# Substitutions in a minibinder against an RRM domain

The target was an RRM domain-containing protein from the melanogaster subgroup.

Target sequence, possibly one domain of the protein: MPVNNISGIKLSSGPTHLRSRILVRNLPTCTRHELARLCIPFGEILGSLVLGNHGFIQFARESDAKTAIQILDQSIFKSKLILVSSASFRSLRENNITFGPAGGA

Starting minibinder: SKISVEEAKQALEQFIDENFGSLDTSSLNEDEKDAIFDRAWQYMVELFRENFGEDDESALARLFLRAMALLIRLFDRQ

Binding was never measured, and every structure and outcome here is a computational prediction.

## The start of helix 2

The first round tried D34V, which probably left the binder holding the target far less tightly, going by the prediction. On binder helix 2, D34 had rested against target L18 and S88 and hydrogen-bonded to the backbone of target F89. With valine, the binder could not be placed reliably. A valine side chain cannot make that hydrogen bond, so I suspect an anchor was lost. D34 stayed.

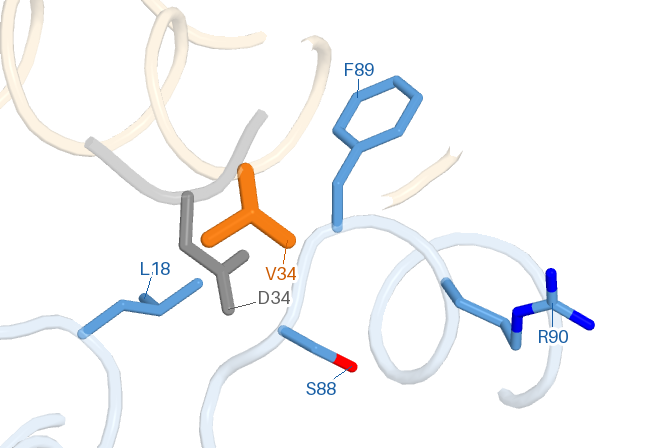
D34V beside target L18, S88, F89 and R90, with the old side chain in gray, the new one in orange and target residues in blue. The close-ups each come from a single predicted structure, whose polar contacts are dashed; a bond that most other predictions lack is treated as absent in the text.

Versus the parent sequence, K33Q was predicted to bind better. K33 had no lasting partner, and the glutamine only grazed target F89, while binder E32 lost target V3 and I6 and binder A35 lost target L11. These contacts hardly explain a gain, though removing a positive charge may suit an arginine-rich site. K33Q was carried forward.

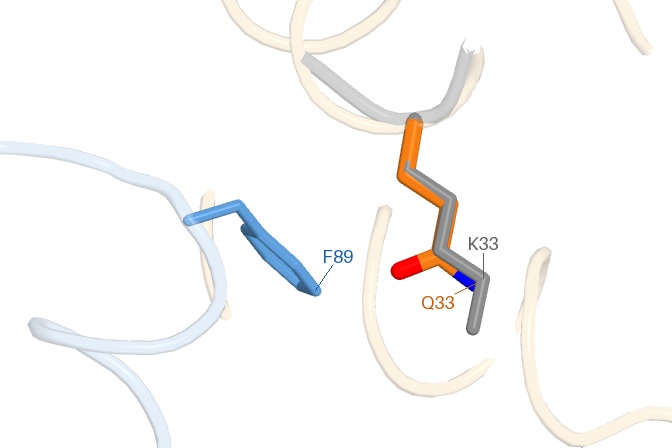
K33Q near target F89, with the old binder superposed on the new pose.

## Along helices 2 and 3

E57D likely disfavored formation of the modelled complex. Near the start of binder helix 3, E57 had leaned on target L51, whereas the shorter aspartate lay against target R32 and formed a salt bridge. Binder E32 also regained target V3. A new ion pair was evidently no guarantee of improvement, and E57 was retained.

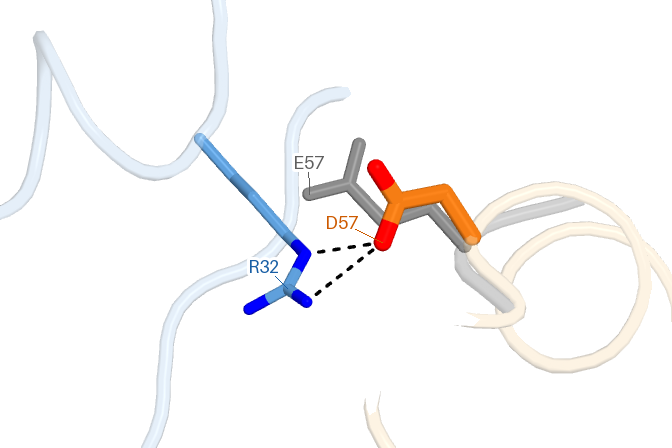
E57D and target R32, with the old binder overlaid on the new pose.

Once W41Y was introduced, predicted binding became weaker. In the middle of helix 2, the tryptophan had covered target R21 and F56, both on strands. Tyrosine kept only R21, and the binder shifted. The broad indole probably spans this part of the sheet better than a single ring, and it was kept.

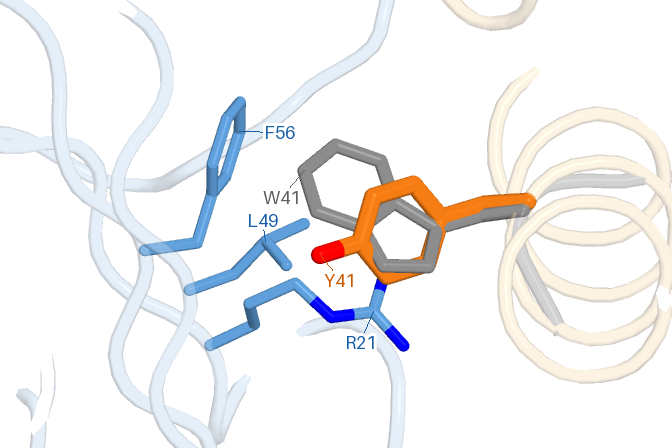
W41Y with target R21, L49 and F56, the old binder superposed on the new pose.

I'd call D31E neutral for predicted binding. Either acid, early in helix 2, formed a salt bridge with target R19, suggesting that this pairing tolerated an extra methylene. The pose moved and binder L65 picked up target T98, but the substitution was not adopted.

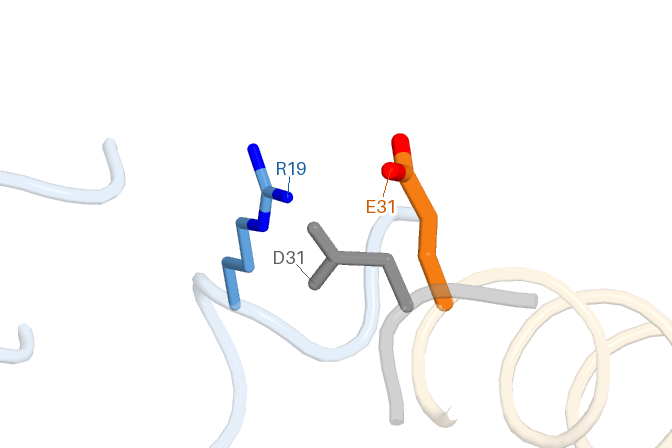
D31E beside target R19.

M68L probably loosened binding in the modelled complex. From helix 3, methionine had touched target F89, L92 and R93. Leucine held the first two but exchanged R93 for target I97 as the pose shifted. A flexible, unbranched chain may follow this target helix more easily. M68 remained.

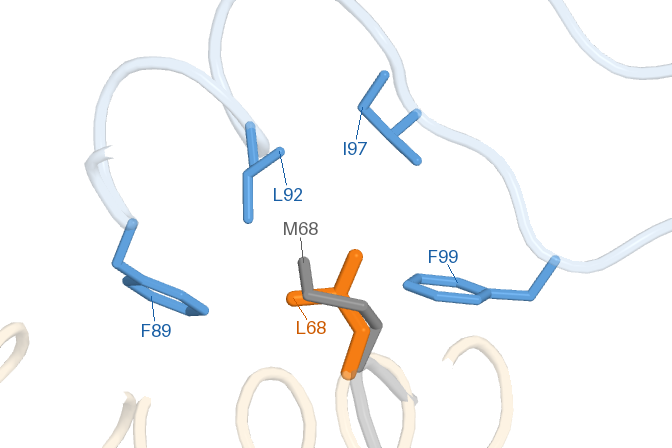
M68L among target F89, L92, I97 and F99, with the old binder overlaid on the new pose.

Compared with the parent sequence, E57Y was computed to bind about equally well. The tyrosine settled on target L49 in place of L51, perhaps an even trade between neighboring strand leucines. It was not taken forward.

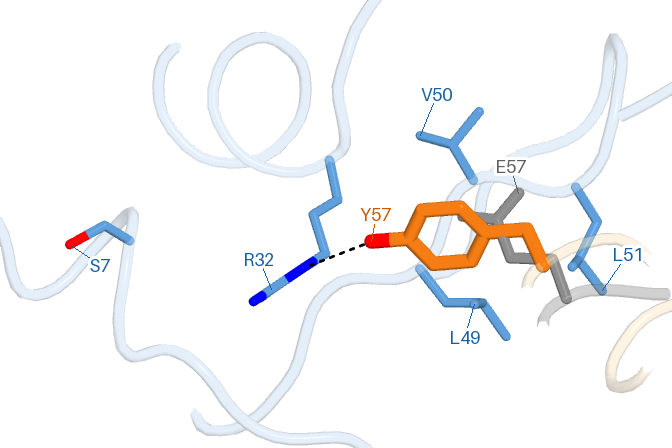
E57Y with target S7, R32, L49, V50 and L51.

R62T likely left complex formation much as it was, according to the prediction. This helix 3 arginine had only brushed G103 and G104 in the target's tail, and threonine found no regular partner, while binder L65 gained target T98. The position seemed peripheral, and R62 stayed.

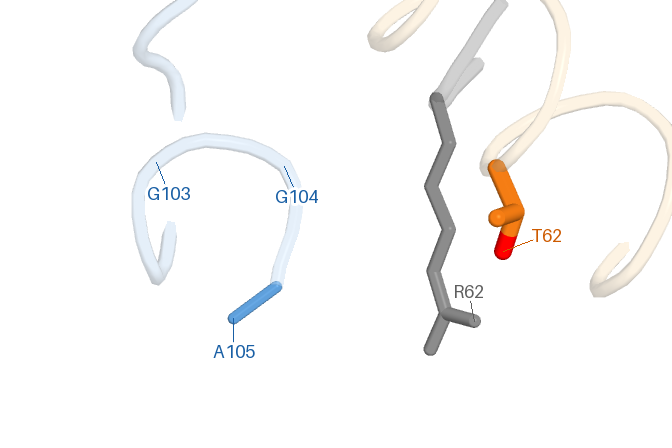
R62T near target G103, G104 and A105.

## The target's N-terminal loop and the ends of helix 3

With Q42N in place, the design became a tighter binder in the prediction. On helix 2, glutamine had hydrogen-bonded to the backbone of target T16. Asparagine kept that bond and added another to the same threonine, although binder I72 lost target F89. The shorter side chain presumably positioned its amide better against the loop. Q42N joined K33Q in the parent sequence.

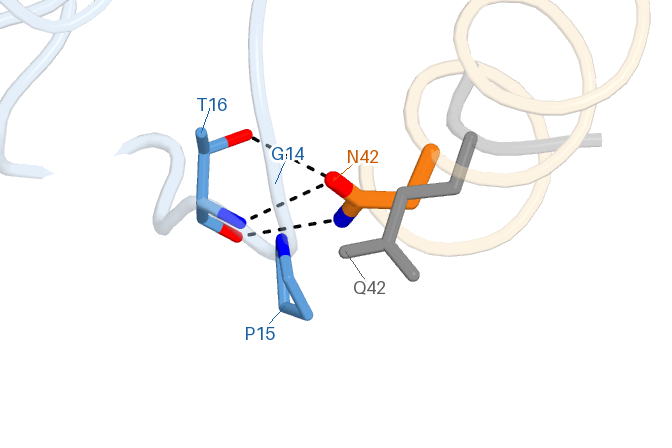
Q42N alongside target G14, P15 and T16.

I'd rate L60M as making little difference to modelled affinity. Leucine on helix 3 had bridged L11 in the target's loop and L49 in its sheet, while methionine lay across target L49 and L51. One hydrophobic contact apparently stood in for another, and L60 was retained.

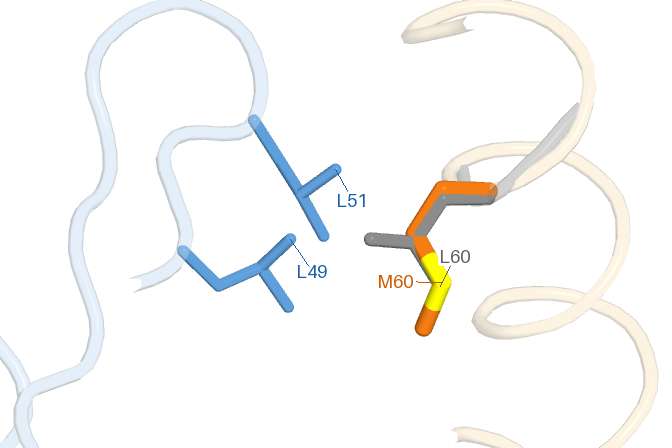
L60M with target L49 and L51, the old binder superposed on the new pose.

D76E probably left the binder with lower affinity, as computed. At the far end of helix 3, both acids formed a salt bridge with target R93, so the contacts do not explain the loss. The aspartate stayed.

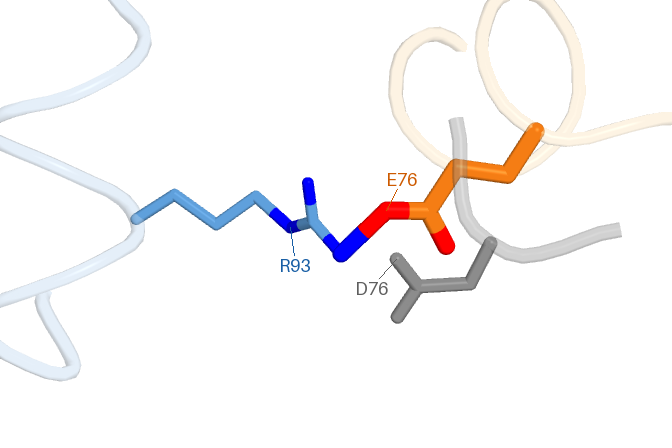
D76E beside target R93.

Against the parent sequence, F48H was predicted to bind far better. Late in helix 2, phenylalanine had pressed on target L11, whereas histidine only skimmed target L11 and S12. The added contacts lay nearby, where binder N42 met target P15 and binder V45 met target S13. My reading is that a smaller, more polar ring let the loop settle along the helix. F48H was carried forward.

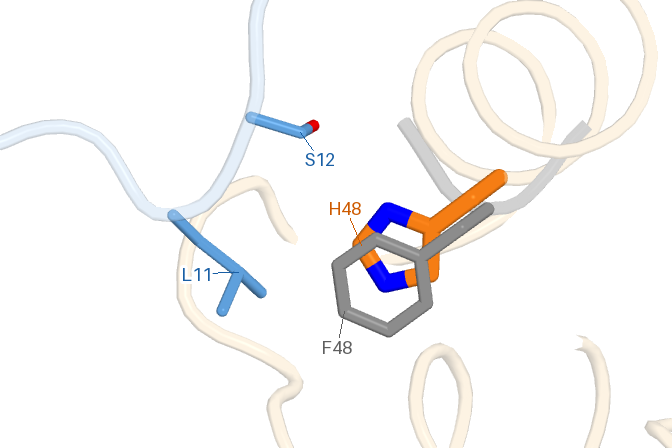
F48H next to target L11 and S12.

L60V likely disfavored the complex, and by a large predicted margin. Valine still reached target L11 and L49, but binder E57 lost its contact with that L11. Since methionine had been tolerated earlier, the trouble may have been valine's short reach or its beta branch, which suits helices poorly. L60 remained.

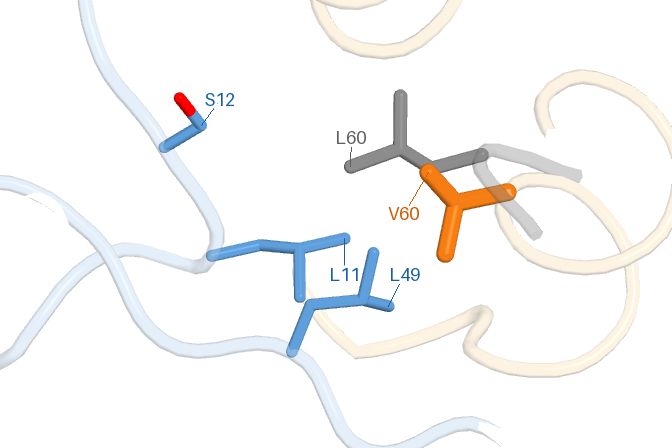
L60V with target L11, S12 and L49.

Once D76E was introduced again, now alongside H48, predicted binding was neither appreciably tighter nor weaker. This time the salt bridge to target R93 dwindled to a glancing touch, and binder N42 lost one hydrogen bond to target T16. The contacts do not show why it cost less than before, but the two rounds suggest that background matters. D76 was kept.

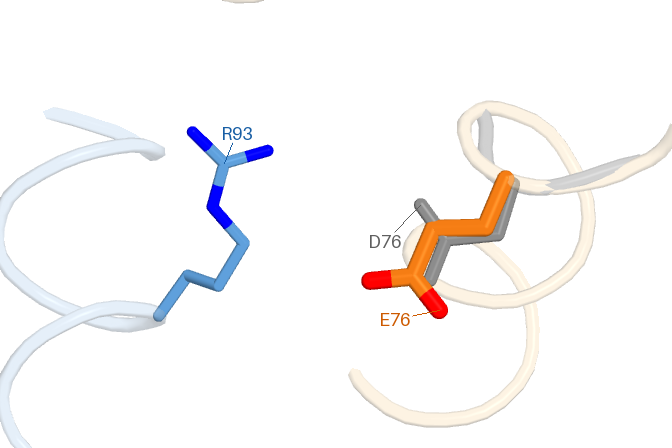
D76E and target R93.

## Around target F89 and the sheet

I'd call L71F a heavy loser for predicted binding. Both side chains reached target F89 from helix 3, but with phenylalanine, binder F37 lost target L18 and S88, and binder V45 lost target S13. The bulkier ring may have disturbed the seating of helix 2. Leucine stayed.

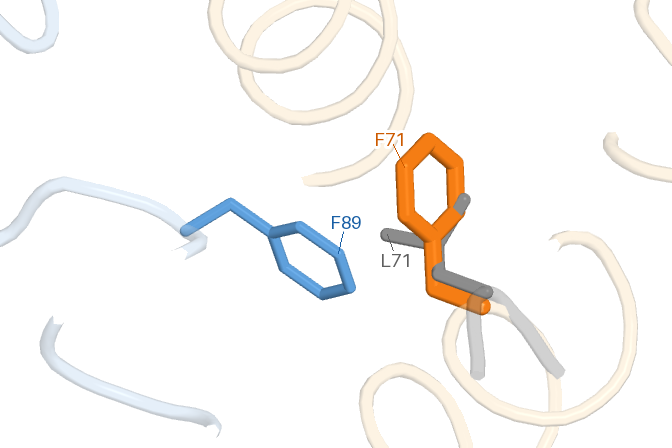
L71F beside target F89.

Q33I probably left the modelled binding about as tight as before. Isoleucine made fuller contact with target F89 than glutamine had, and binder A61 gained target L51, but binder N42 gave up one hydrogen bond to target T16. These effects may have cancelled, and Q33 was retained.

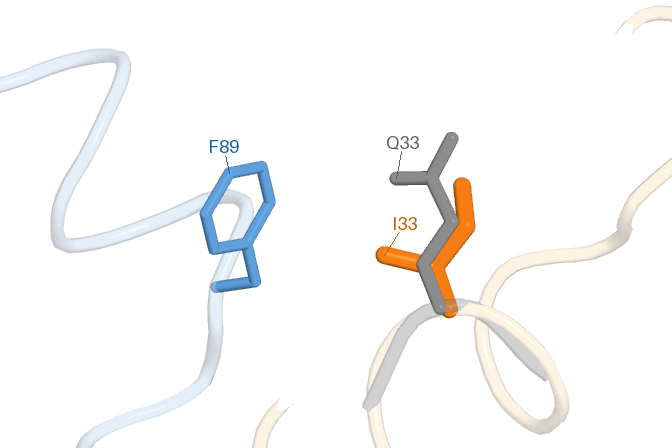
Q33I next to target F89.

Relative to the parent sequence, E57L was expected to bind far worse. By then E57 lay against target L11 and R32, forming a salt bridge with the arginine, and leucine exchanged all this for target L51. Binder D38 lost target H17 and its hydrogen bond to the backbone of target L18, while binder N42 lost target P15. In return, binder D31 paired with target R19, and binder A61 and F64 reached target F99.

Charge alone cannot explain this position, since aspartate had hurt and tyrosine had been tolerated in an earlier parent sequence. I infer that glutamate's length and polar tip together helped hold the target's loop in place. E57 stayed.

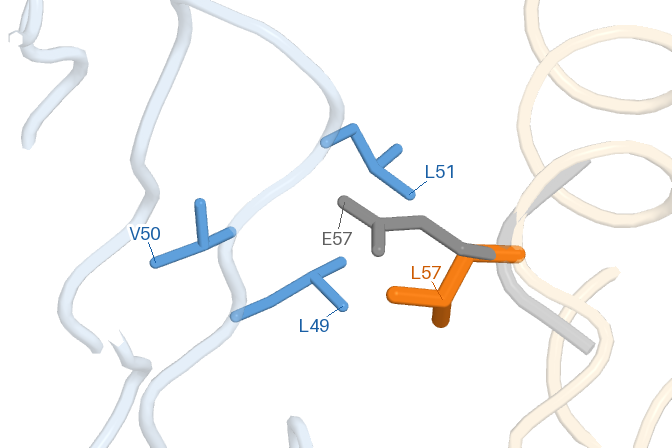
E57L with target L49, V50 and L51, the old binder overlaid on the new pose.

## The whole interface

The best design carried K33Q+Q42N+F48H. It was predicted to bind far better than the starting binder, and its interface was modelled with confidence.

Final sequence: SKISVEEAKQALEQFIDENFGSLDTSSLNEDEQDAIFDRAWNYMVELHRENFGEDDESALARLFLRAMALLIRLFDRQ

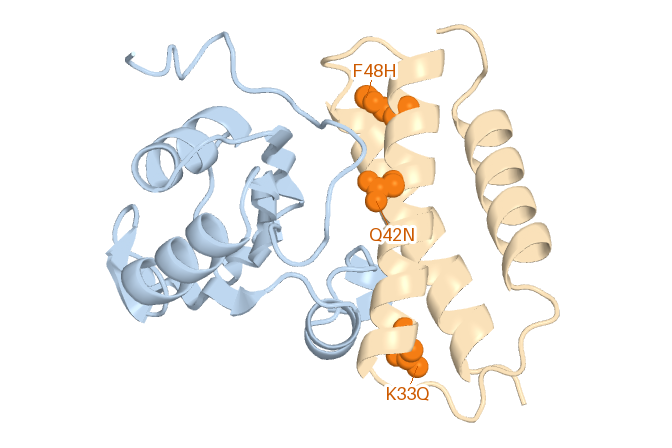
The final complex, with the target in pale blue, the binder in pale orange and the K33Q+Q42N+F48H side chains as orange spheres.

Along binder helix 2, the predictions favored short polar side chains that hydrogen-bond to the target's backbone: D34 to target F89, D38 to target L18 and N42 to target T16. They also preferred tryptophan at binder position 41, over target R21 and F56, an uncharged glutamine or isoleucine at 33, and histidine rather than phenylalanine at 48.

On helix 3, they favored hydrophobic side chains of a particular shape: leucine or methionine at binder position 60 against the sheet, and methionine at 68 and leucine at 71 around target F89. Binder F37, F64 and F75 added to this hydrophobic face but were never varied. Around it, binder acids met target arginines, with E30 at R90, D38 at R21, D55 and E57 at R32, and D76 at R93. Aspartate was the safer acid at 76.

In the binder, the predictions argued most strongly against valine at 34 or 60, phenylalanine at 71 and leucine at 57, and also against tyrosine at 41, aspartate at 57 and leucine at 68.